Changing an antibody Fv against bacterial Cas2

The surface this antibody covers on the CRISPR-associated endoribonuclease Cas2 runs along a helix and the strand that follows it, reaching a second helix and the tail of the chain. It mixes lysines, arginines and glutamates with small residues and a few hydrophobic ones. All structures and changes in binding described here come from a computational model that scores predicted interfaces, not from measurement.

Target sequence: MMFVLVAYDISDTSRRNRVAKILSSCGERVNFSVFECEFKKAEIFRKLKRELKGAIRPKEDHVRYYPICRKCRNKISVQGYGGTTGHETVRFA

Starting antibody: VH: QVQLQQSGAEVMKPGASVKISCKGTGYTDTDYTMEWVKQRPGHGLERIGEIDLNTGKTNYNEKFRGKATFTADKSSKTAYMQLSSLTSEDSAVYYCARRDFYRPALVYWGQGTSVTVSS VL: DVLMTQTPLSLPVSLGDQASISCRSSQSLQHSYGYILLEWYLQKPGQSPKLLIYKASKRFSGVPDRFSGSGSGTDFTLKISRVEAEDLGVYYCFQDQHSTPTFGGGTKLEIK

The two are predicted to dock like this:
């Protein structure tokens, strides 16, 4: 099981929405352009990277991938609104 | 918190057009889409389509192409849906709905706008 | 378009019963990355729909743990372990996996 933080900077709305849709199938959005993703196998992560490479324009866009170890994942802290991945911290009536 | 307020009920004659508004409050991000949903009496929910409030880009369910037209006012965070050439089939409650930015599901729903088409 | 078929159309129950609602899609909602963009909504009489479950099995904030979602591929289930009066209404499944998102036809949960 791999845990990867994916951060992107994409100014074009169509490409940005496409990337966000793809990442929604892999994980949870935690900031405007940041997803926390989980993969059962490294080959699934490599497949994601290939798909995102085809969805961006490299001269205009970039995507960064931060693999996070299990022990480090348990130390993630949040200040302000929200919480860590997997738990809702905002209550809706 | 986030709220969607829709315009009031409409009673219309066949062949007319109607424009329904949906104003969002309680959020500041503009990177979102507004969904439109139809519910006829005795029928379930039926998605009409969506509009991106930032770009104005629309995506319609093919069944509603030519029937529904979406527009948006980015500065007032208001989406509009116009229904044209009204028939009795268009009598329904119409909802606007928005996905939560962090949880990709329709968390926020308007109260619904009833449209009645009668001769 | 992906057709979403719900069964049963009407589900009479007594309070305290377990309820099970099925949703079947005409095309697989399975994604190789792991998550399935399938949602469950409850619409109580006179109200707008409310989100219960997203990504097939994740409960939305404030939804009681008596609700659970499961399934994969084309077959999905919403279960209510002990039905309460506030659970009565019409349940809809919804897929956002394919290019045209679609609702199921609805299942009415009502008192026997």
């Amino acid at each position: 099981m791999m845990f990867v933080l994916v951060a992107y900077d994409i100014s074009d709305t169509s490409r940005r929405n496409r990337v966000a849709k793809i990442l929604s199938s892999c994980g949870e959005r935690v900031n405007f352009s940041v997803f926390e993703c989980e993969f059962k196998k490294a080959e699934i992560f490599r497949k994601l990277k290939r798909e995102l490479k085809g969805a961006i324009r490299p001269k205009e866009d970039h995507v960064r991938y931060y693999p996070i170890c299990r022990k480090c994942r348990n130390k993630i802290s949040v200040q302000g609104y929200g919480g860590t991945t997997g738990h809702e911290t905002v209550r809706f009536a | 918190q986030v709220q969607l307020q829709q315009s009031g009920a409409e009673v219309m004659k066949p062949g007319a057009s109607v424009k329904i508004s949906c104003k969002g409050t309680g959020y500041t991000d503009t990177d979102y889409t507004m969904e439109w949903v139809k519910q006829r009496p005795g029928h379930g929910l039926e998605r009409i389509g969506e509009i991106d409030l930032n770009t104005g880009k629309t995506n319609y369910n093919e069944k509603f192409r030519g029937k529904a037209t979406f527009t948006a006012d980015k500065s007032s965070k208001t989406a509009y849906m116009q229904l044209s050439s009204l028939t009795s089939e268009d009598s329904a409650v119409y909802y606007c709905a928005r996905r939560d930015f962090y949880r990709p599901a329709l968390v926020y729903w308007g109260q619904g706008t009833s449209v009645t088409v009668s001769s | 378009d992906v057709l979403m078929t719900q069964t049963p159309l009407s589900l009479p129950v007594s309070l305290g019963d377990q309820a099970s609602i099925s949703c079947r899609s005409s095309q697989s909602l399975q994604h190789s990355y792991g998550y399935i963009l399938l949602e469950w909504y409850l619409q109580k009489p006179g109200q707008s729909p409310k989100l219960l479950i997203y990504k097939a099995s994740k409960r939305f904030s404030g939804v009681p743990d008596r609700f659970s979602g499961s399934g994969s591929g084309t077959d999905f289930t919403l279960k209510i372990s002990r039905v309460e009066a506030e659970d009565l209404g019409v349940y809809y499944c919804f897929q956002d996996q394919h290019s045209t998102p679609t609702f199921g036809g609805g299942t009415k949960l009502e008192i026997k």

Residues are numbered sequentially along each chain. Heavy and light denote the antibody's chains, and each variant is compared with the parent sequence, the best design up to that point.

1. Heavy F101, in CDR-H3, lies against target R29 and F32 and hydrogen-bonds to R29 through backbone, while light F60 rests on target F92. What follows from heavy F101→S with light F60→L? Predicted binding is greatly reduced, and the model finds no reliable pose. Both changes remove an aromatic ring from the interface, so either loss could be responsible.

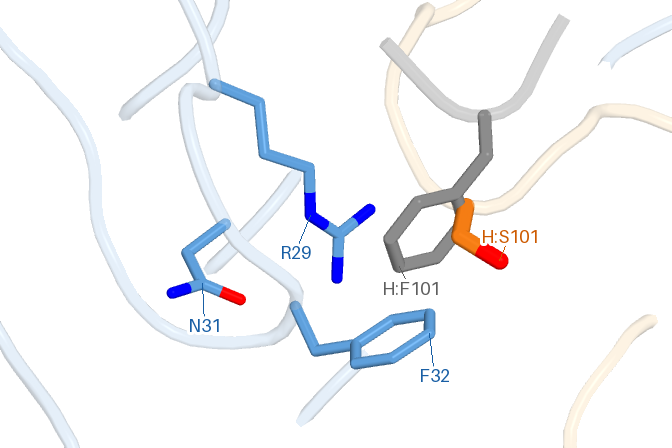
Heavy F101→S beside target R29, N31 and F32, with the old side chain gray, the new one orange and the target's residues blue. Only one of the repeated predictions is pictured each time, with dashes for its possible hydrogen bonds; the description keeps to bonds found in a majority of the models.

2. What if heavy F101→L, at that same R29 and F32 contact, accompanies heavy Y108→W, where the tyrosine has no lasting contact with the target? The variant is inferior by the score, and its placement is uncertain. Leucine is hydrophobic, but may be a poor substitute for a flat ring against arginine and phenylalanine. The bulkier tryptophan could also contribute.

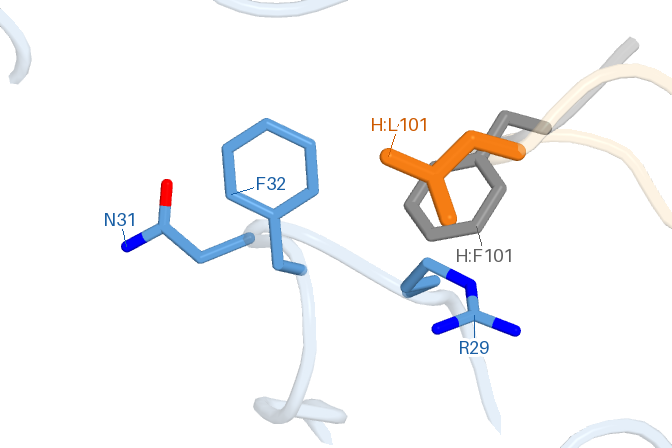
Heavy F101→L with target R29, N31 and F32.

3. Light L37, in CDR-L1, only grazes target K21, S24 and S25. How does light L37→Y fare together with heavy F101→D, beside target R29 and F32? The pair comes out far behind in the prediction, with no dependable pose. Aspartate could in principle pair with R29, but it gives up the ring's broad packing surface, which is a plausible cost.

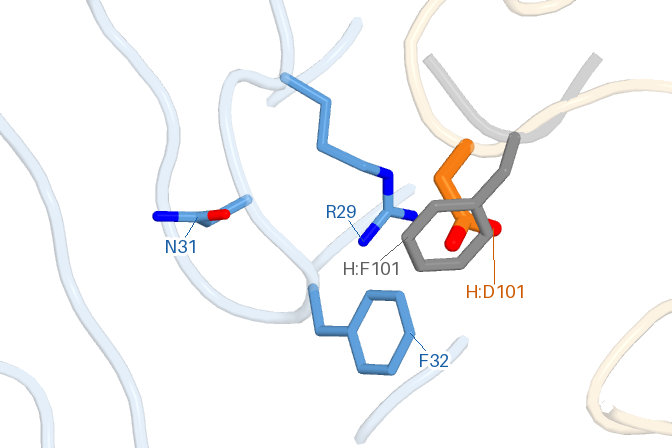
Heavy F101→D laid onto the parent's pose, with target R29, N31 and F32.

4. At the same two contacts, what do heavy F101→M and light L37→V do? They are computed to be strongly unfavorable, and the antibody has no settled position. Flexible methionine may not reproduce the ring's fit, and the shorter valine probably reaches the target helix even less than leucine does.

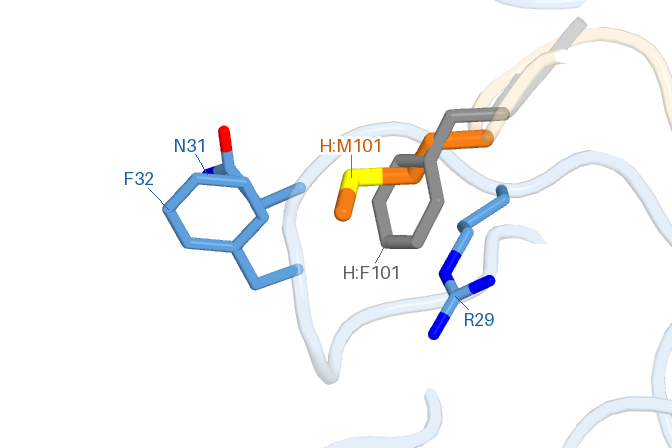
Heavy F101→M near target R29, N31 and F32.

5. Heavy Y108 makes no steady contact, and the framework residue light Y54 just brushes target E88. What is the effect of heavy Y108→N with light Y54→S? The variant is far inferior by the score and cannot be placed with confidence. Such sparse contacts do not explain this, although the tyrosines may support the antibody's own loops.

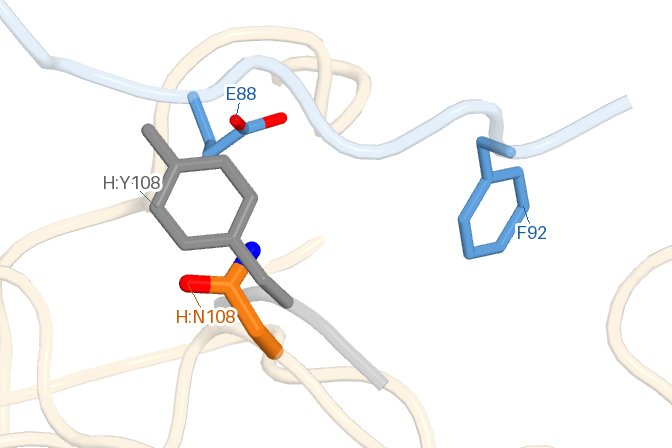
Heavy Y108→N with target E88 and F92.

6. Light Y33, in CDR-L1, nestles against target S25, C26, K47, L48 and E51, hydrogen-bonding to E51. How does light Y33→E perform with light L37→D, at the edge of target K21, S24 and S25? Predicted binding is sharply reduced, with no trustworthy pose. Despite the nearby lysines, glutamate would put a charge against hydrophobic L48 and acidic E51, a likely mismatch. The aspartate's share is unknown.

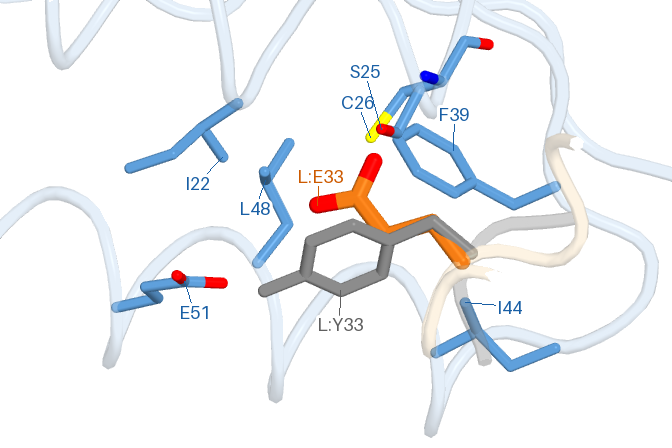
Light Y33→E laid onto the parent's pose, among target residues including C26, I44, L48 and E51.

7. Heavy T55 touches target T13. Light Y35 covers target S25, C26 and G27 and shares a backbone-to-backbone hydrogen bond with S25. What comes of heavy T55→H with light Y35→R? The variant falls far behind in the prediction, and no convincing pose emerges. A long, charged arginine may sit badly so near the target's backbone, or histidine may crowd T13.

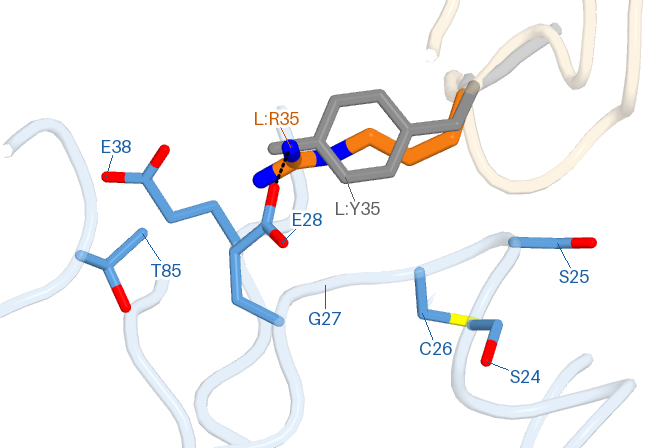
Light Y35→R with target residues including S25, C26, G27 and E28.

8. Heavy R103 forms a salt bridge with target E88, and light L37 makes only glancing contact with target K21, S24 and S25. What about heavy R103→V with light L37→F? Predicted binding is improved, and the variant becomes the parent sequence. The pose shifts, and light F37 lies against target S24 and S25. Heavy V103 has no lasting contact, and light D96 loses its salt bridge with target K21. Fuller coverage of the helix by the ring may outweigh two lost charge pairs, though neither change is tested alone.

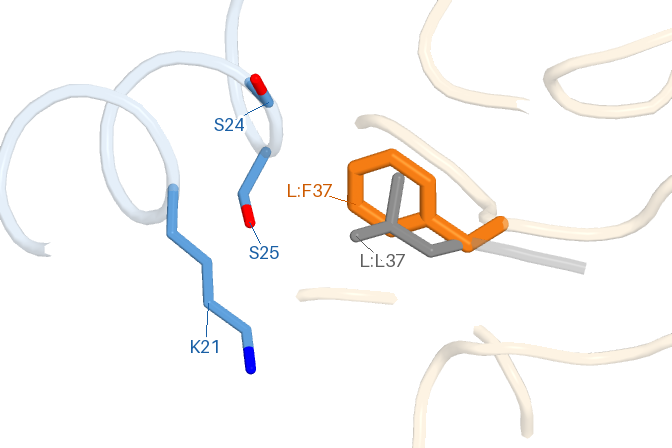
Light L37→F beside target K21, S24 and S25.

9. Heavy Y102 rests on target R29, V30, N31 and Y81, with a hydrogen bond to Y81, while light G34 skims target S25. How do heavy Y102→W and light G34→K compare with the parent sequence? They come out far ahead in the prediction, and both are carried forward. The pose moves again, with heavy W102 retaining target R29, V30 and N31 and trading Y81 for R91. Light K34 bonds backbone to backbone with target S25, lies against C26 and E38, and forms a salt bridge with E38. Light Y33 gains a hydrogen bond to the backbone of target L48, and light F37 and D96 gain contacts with target K21, while a few other CDR-L1 contacts lapse. The larger ring and the new charge pair could both contribute.

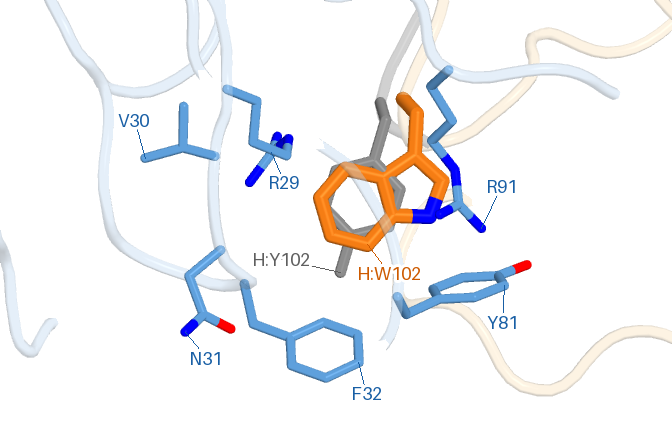
Heavy Y102→W with target R29, V30, N31, F32, Y81 and R91.

10. Light Y33 now contacts target S25, C26, I44, K47 and L48, hydrogen-bonding to E51 and the L48 backbone. Light F37 covers target K21, S24 and S25. What happens with light Y33→I and F37→Y? The variant is much inferior by the score, and its pose is unreliable. Isoleucine has neither tyrosine's reach nor its hydroxyl, so hydrophobicity alone may be insufficient, though the other change could add to the loss.

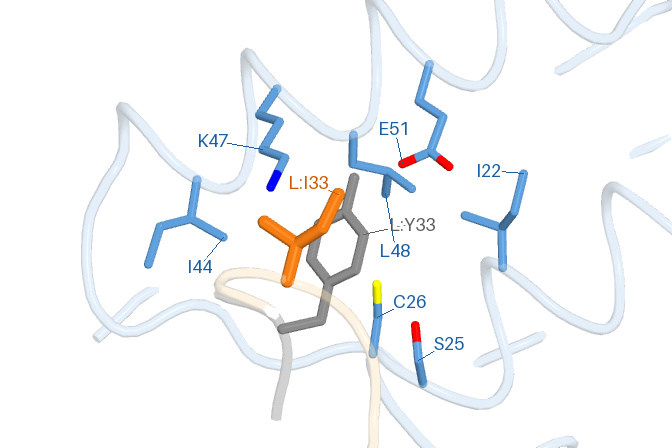
Light Y33→I laid onto the parent's pose, with target residues including C26, I44, K47, L48 and E51.

11. Light Y35 lies over target S25 and G27, with hydrogen bonds to E28 and the S25 backbone, and light F60 no longer has a steady contact. Where do light Y35→N and F60→Y leave the design? Predicted binding is essentially unchanged, so the parent sequence stays. Light N35 keeps both hydrogen bonds and adds others to the backbone of target S24 and G27, while light Y60 merely grazes target T85. Polar contacts apparently can stand in for the ring at light 35.

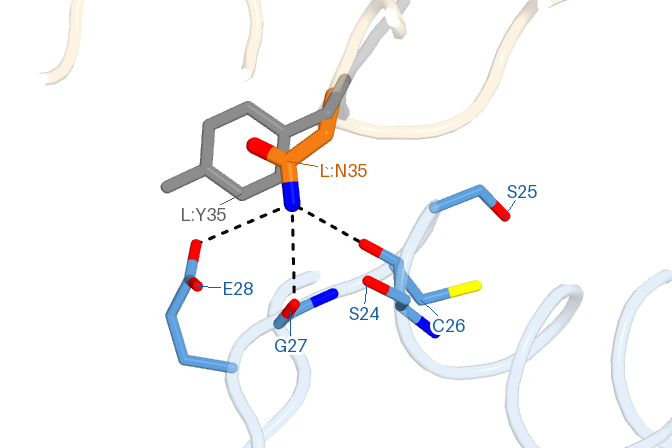
Light Y35→N beside target S24 through E28.

12. With light F37 on target K21, S24 and S25, and light K58 salt-bridged to target E28, what do light F37→Y and K58→R bring? The pair is computed to be unfavorable. Light R58 preserves the salt bridge. Light Y37 keeps its contact with target K21 and hydrogen-bonds to its backbone, but no longer rests on S24 and S25, and light K34 loses its packing with target C26. The hydroxyl may draw the ring away from a better fit.

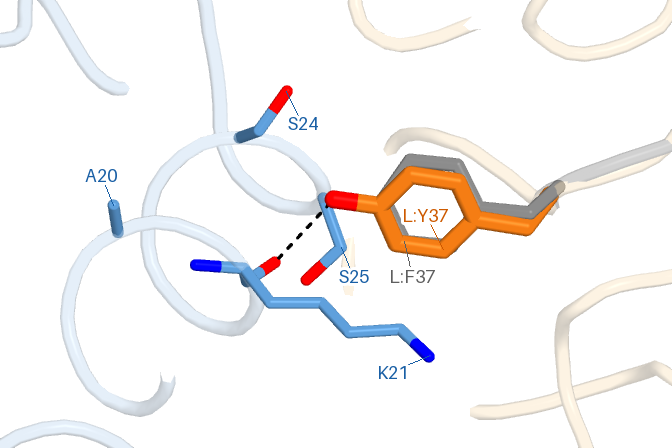
Light F37→Y with target A20, K21, S24 and S25.

13. Light D96, in CDR-L3, holds target K21 by a salt bridge and a backbone hydrogen bond. How does light D96→Q fare with light Y35→L, at the contact with target S25, G27 and E28? Predicted binding drops greatly. Light Q96 makes no lasting contact, and light L35 keeps the S25 backbone bond and touches C26 but cannot bond to E28. Light K34 gains a salt bridge with target E51, yet light S32 and Y33 lose contacts. Lost polar bonds and a disturbed CDR-L1 are plausible causes.

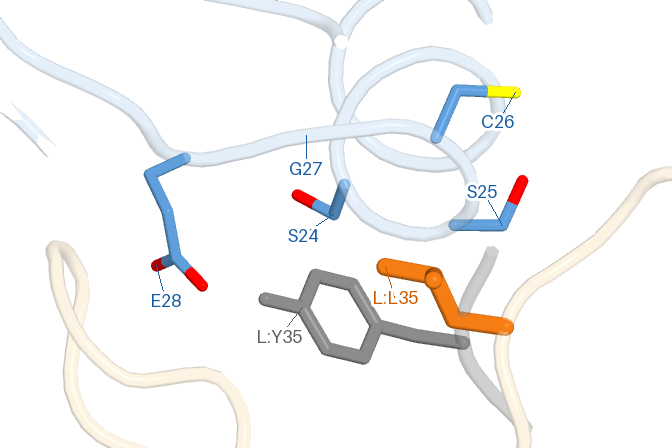
Light Y35→L beside target S24 through E28.

14. Heavy W102 spreads over target R29, V30, N31 and R91, while light S32 touches target I44 and hydrogen-bonds to K47. What results from heavy W102→D with light S32→F? The variant comes out far behind in the prediction. Heavy D102 scarcely reaches target R29, light F32 meets target K47 without the hydrogen bond, and light Y33 loses its K47 contact and L48 backbone bond. Even between arginines, a broad ring seems more useful than a small acid, although the disruption around light 32 may matter too.

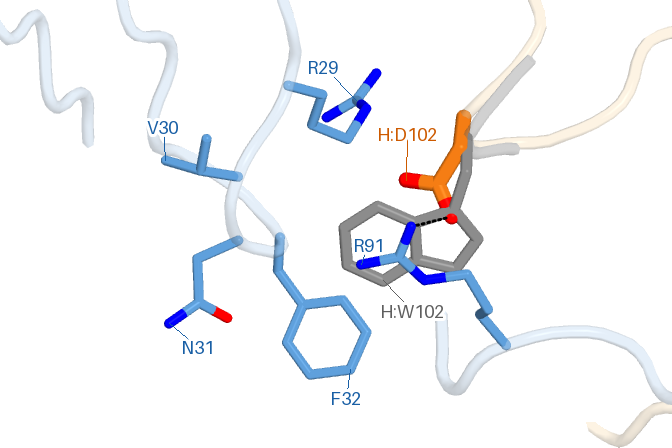
Heavy W102→D with target R29, V30, N31, F32 and R91.

15. In CDR-L2, light K55 and K58 both form salt bridges with target E28, and K55 also bonds to the backbone of target S24 and G27. What do light K55→A and K58→D do? They are computed to be highly unfavorable, leaving the pose undetermined. The likely reason is that both positive partners of E28 disappear and a repelling negative charge arrives.

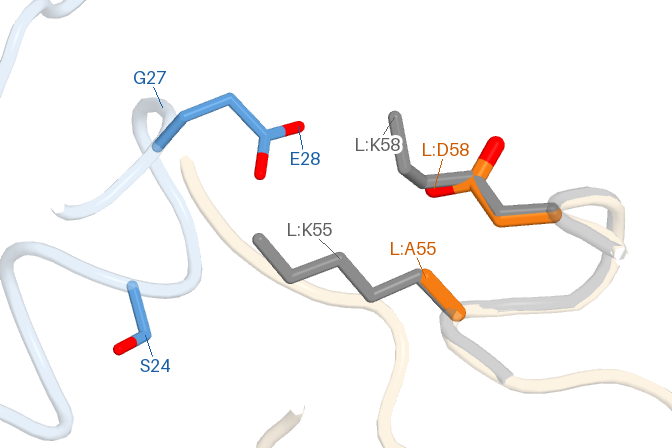
Light K55→A and K58→D laid onto the parent's pose, with target S24, G27 and E28.

16. Light S61 touches target F92, and light D96 pairs with target K21. What is the result of light S61→D with D96→P? The variant is about level by the score, and the parent sequence is retained. Light D61 has no steady contact, light P96 only brushes target K21, and light F37 loses K21. Heavy W102 exchanges target R91 for F32 and H87. The K21 salt bridge thus looks dispensable, which suggests that its loss alone does not explain variant 13.

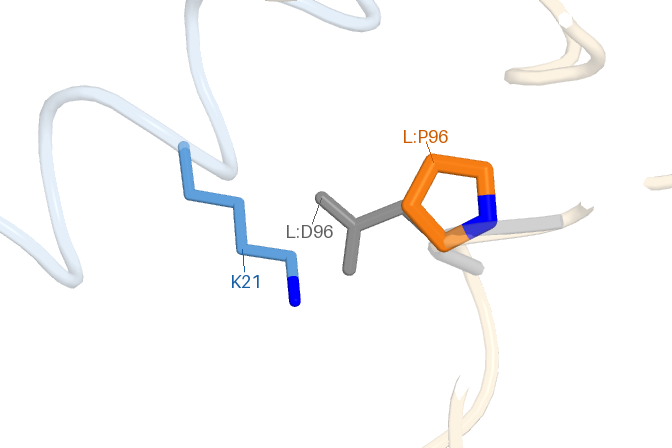
Light D96→P beside target K21.

17. Heavy P104 has no lasting contact with the target, and light H31 only skims target S25. How do heavy P104→N and light H31→S turn out? The variant is superior by the score and becomes the parent sequence. Heavy N104 lightly touches target K21 and S24, light S31 has no steady contact, and light K55 gains a hydrogen bond to target S24. These small differences do not clearly explain the gain, though replacing proline may let CDR-H3 settle differently.

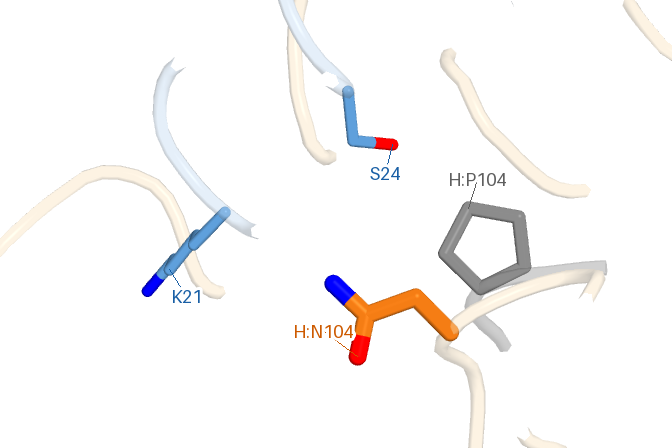
Heavy P104→N near target K21 and S24.

18. Heavy F101 still lies on target R29 and F32, and light Y33 now includes target F39 among its contacts around C26, I44 and L48. What follows from heavy F101→Y with light Y33→S? Predicted binding is heavily reduced, and the model cannot place the antibody reliably. Serine probably leaves the tyrosine's niche empty, so the added hydroxyl at heavy 101 cannot be judged separately.

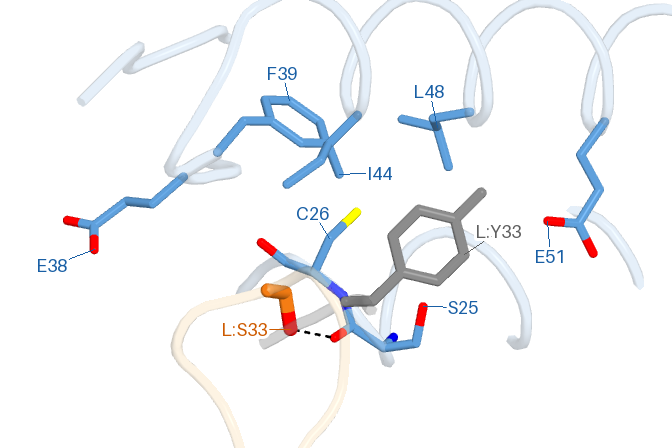
Light Y33→S among target residues including C26, F39, I44, L48 and E51.

The best design is variant 17, which comes out far ahead of the start in the prediction and has a confidently modelled interface. It carries heavy Y102→W, R103→V and P104→N with light H31→S, G34→K and L37→F.

Final sequence: VH: QVQLQQSGAEVMKPGASVKISCKGTGYTDTDYTMEWVKQRPGHGLERIGEIDLNTGKTNYNEKFRGKATFTADKSSKTAYMQLSSLTSEDSAVYYCARRDFWVNALVYWGQGTSVTVSS VL: DVLMTQTPLSLPVSLGDQASISCRSSQSLQSSYKYIFLEWYLQKPGQSPKLLIYKASKRFSGVPDRFSGSGSGTDFTLKISRVEAEDLGVYYCFQDQHSTPTFGGGTKLEIK

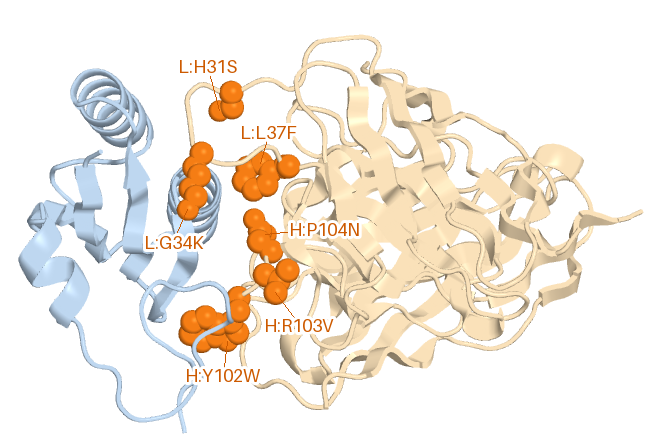
The final complex, with the target pale blue, the antibody pale orange and side chains that differ from the start as orange spheres.

The predictions favor aromatic rings at four positions, though every inference rests on paired changes. Heavy F101 covers target R29 and F32, and heavy W102 extends from R29, N31 and F32 to the tail at T89 through F92. Light Y33 fits among target C26, F39, I44 and L48 while bonding to E51, and light F37 lies along target K21, S24 and S25.

Around these rings, the predictions favor positive side chains facing the target's glutamates, with light K34 at E38 and light K55 and K58 at E28. Light 35 appears to suit a neutral hydrogen-bonding residue, tyrosine or asparagine. Light S32 bonds to target K47, and heavy D31, never varied, pairs with target R16. The salt bridges to target E88 and K21 seem less necessary.

The changes to avoid, by these predictions, are shrinking the four rings or replacing them with acids, adding a hydroxyl at light 37, and putting negative charge opposite target E28. Heavy Y108 and light Y54 also deserve caution, since variants that replace them fall behind in the prediction despite their having little contact with the target.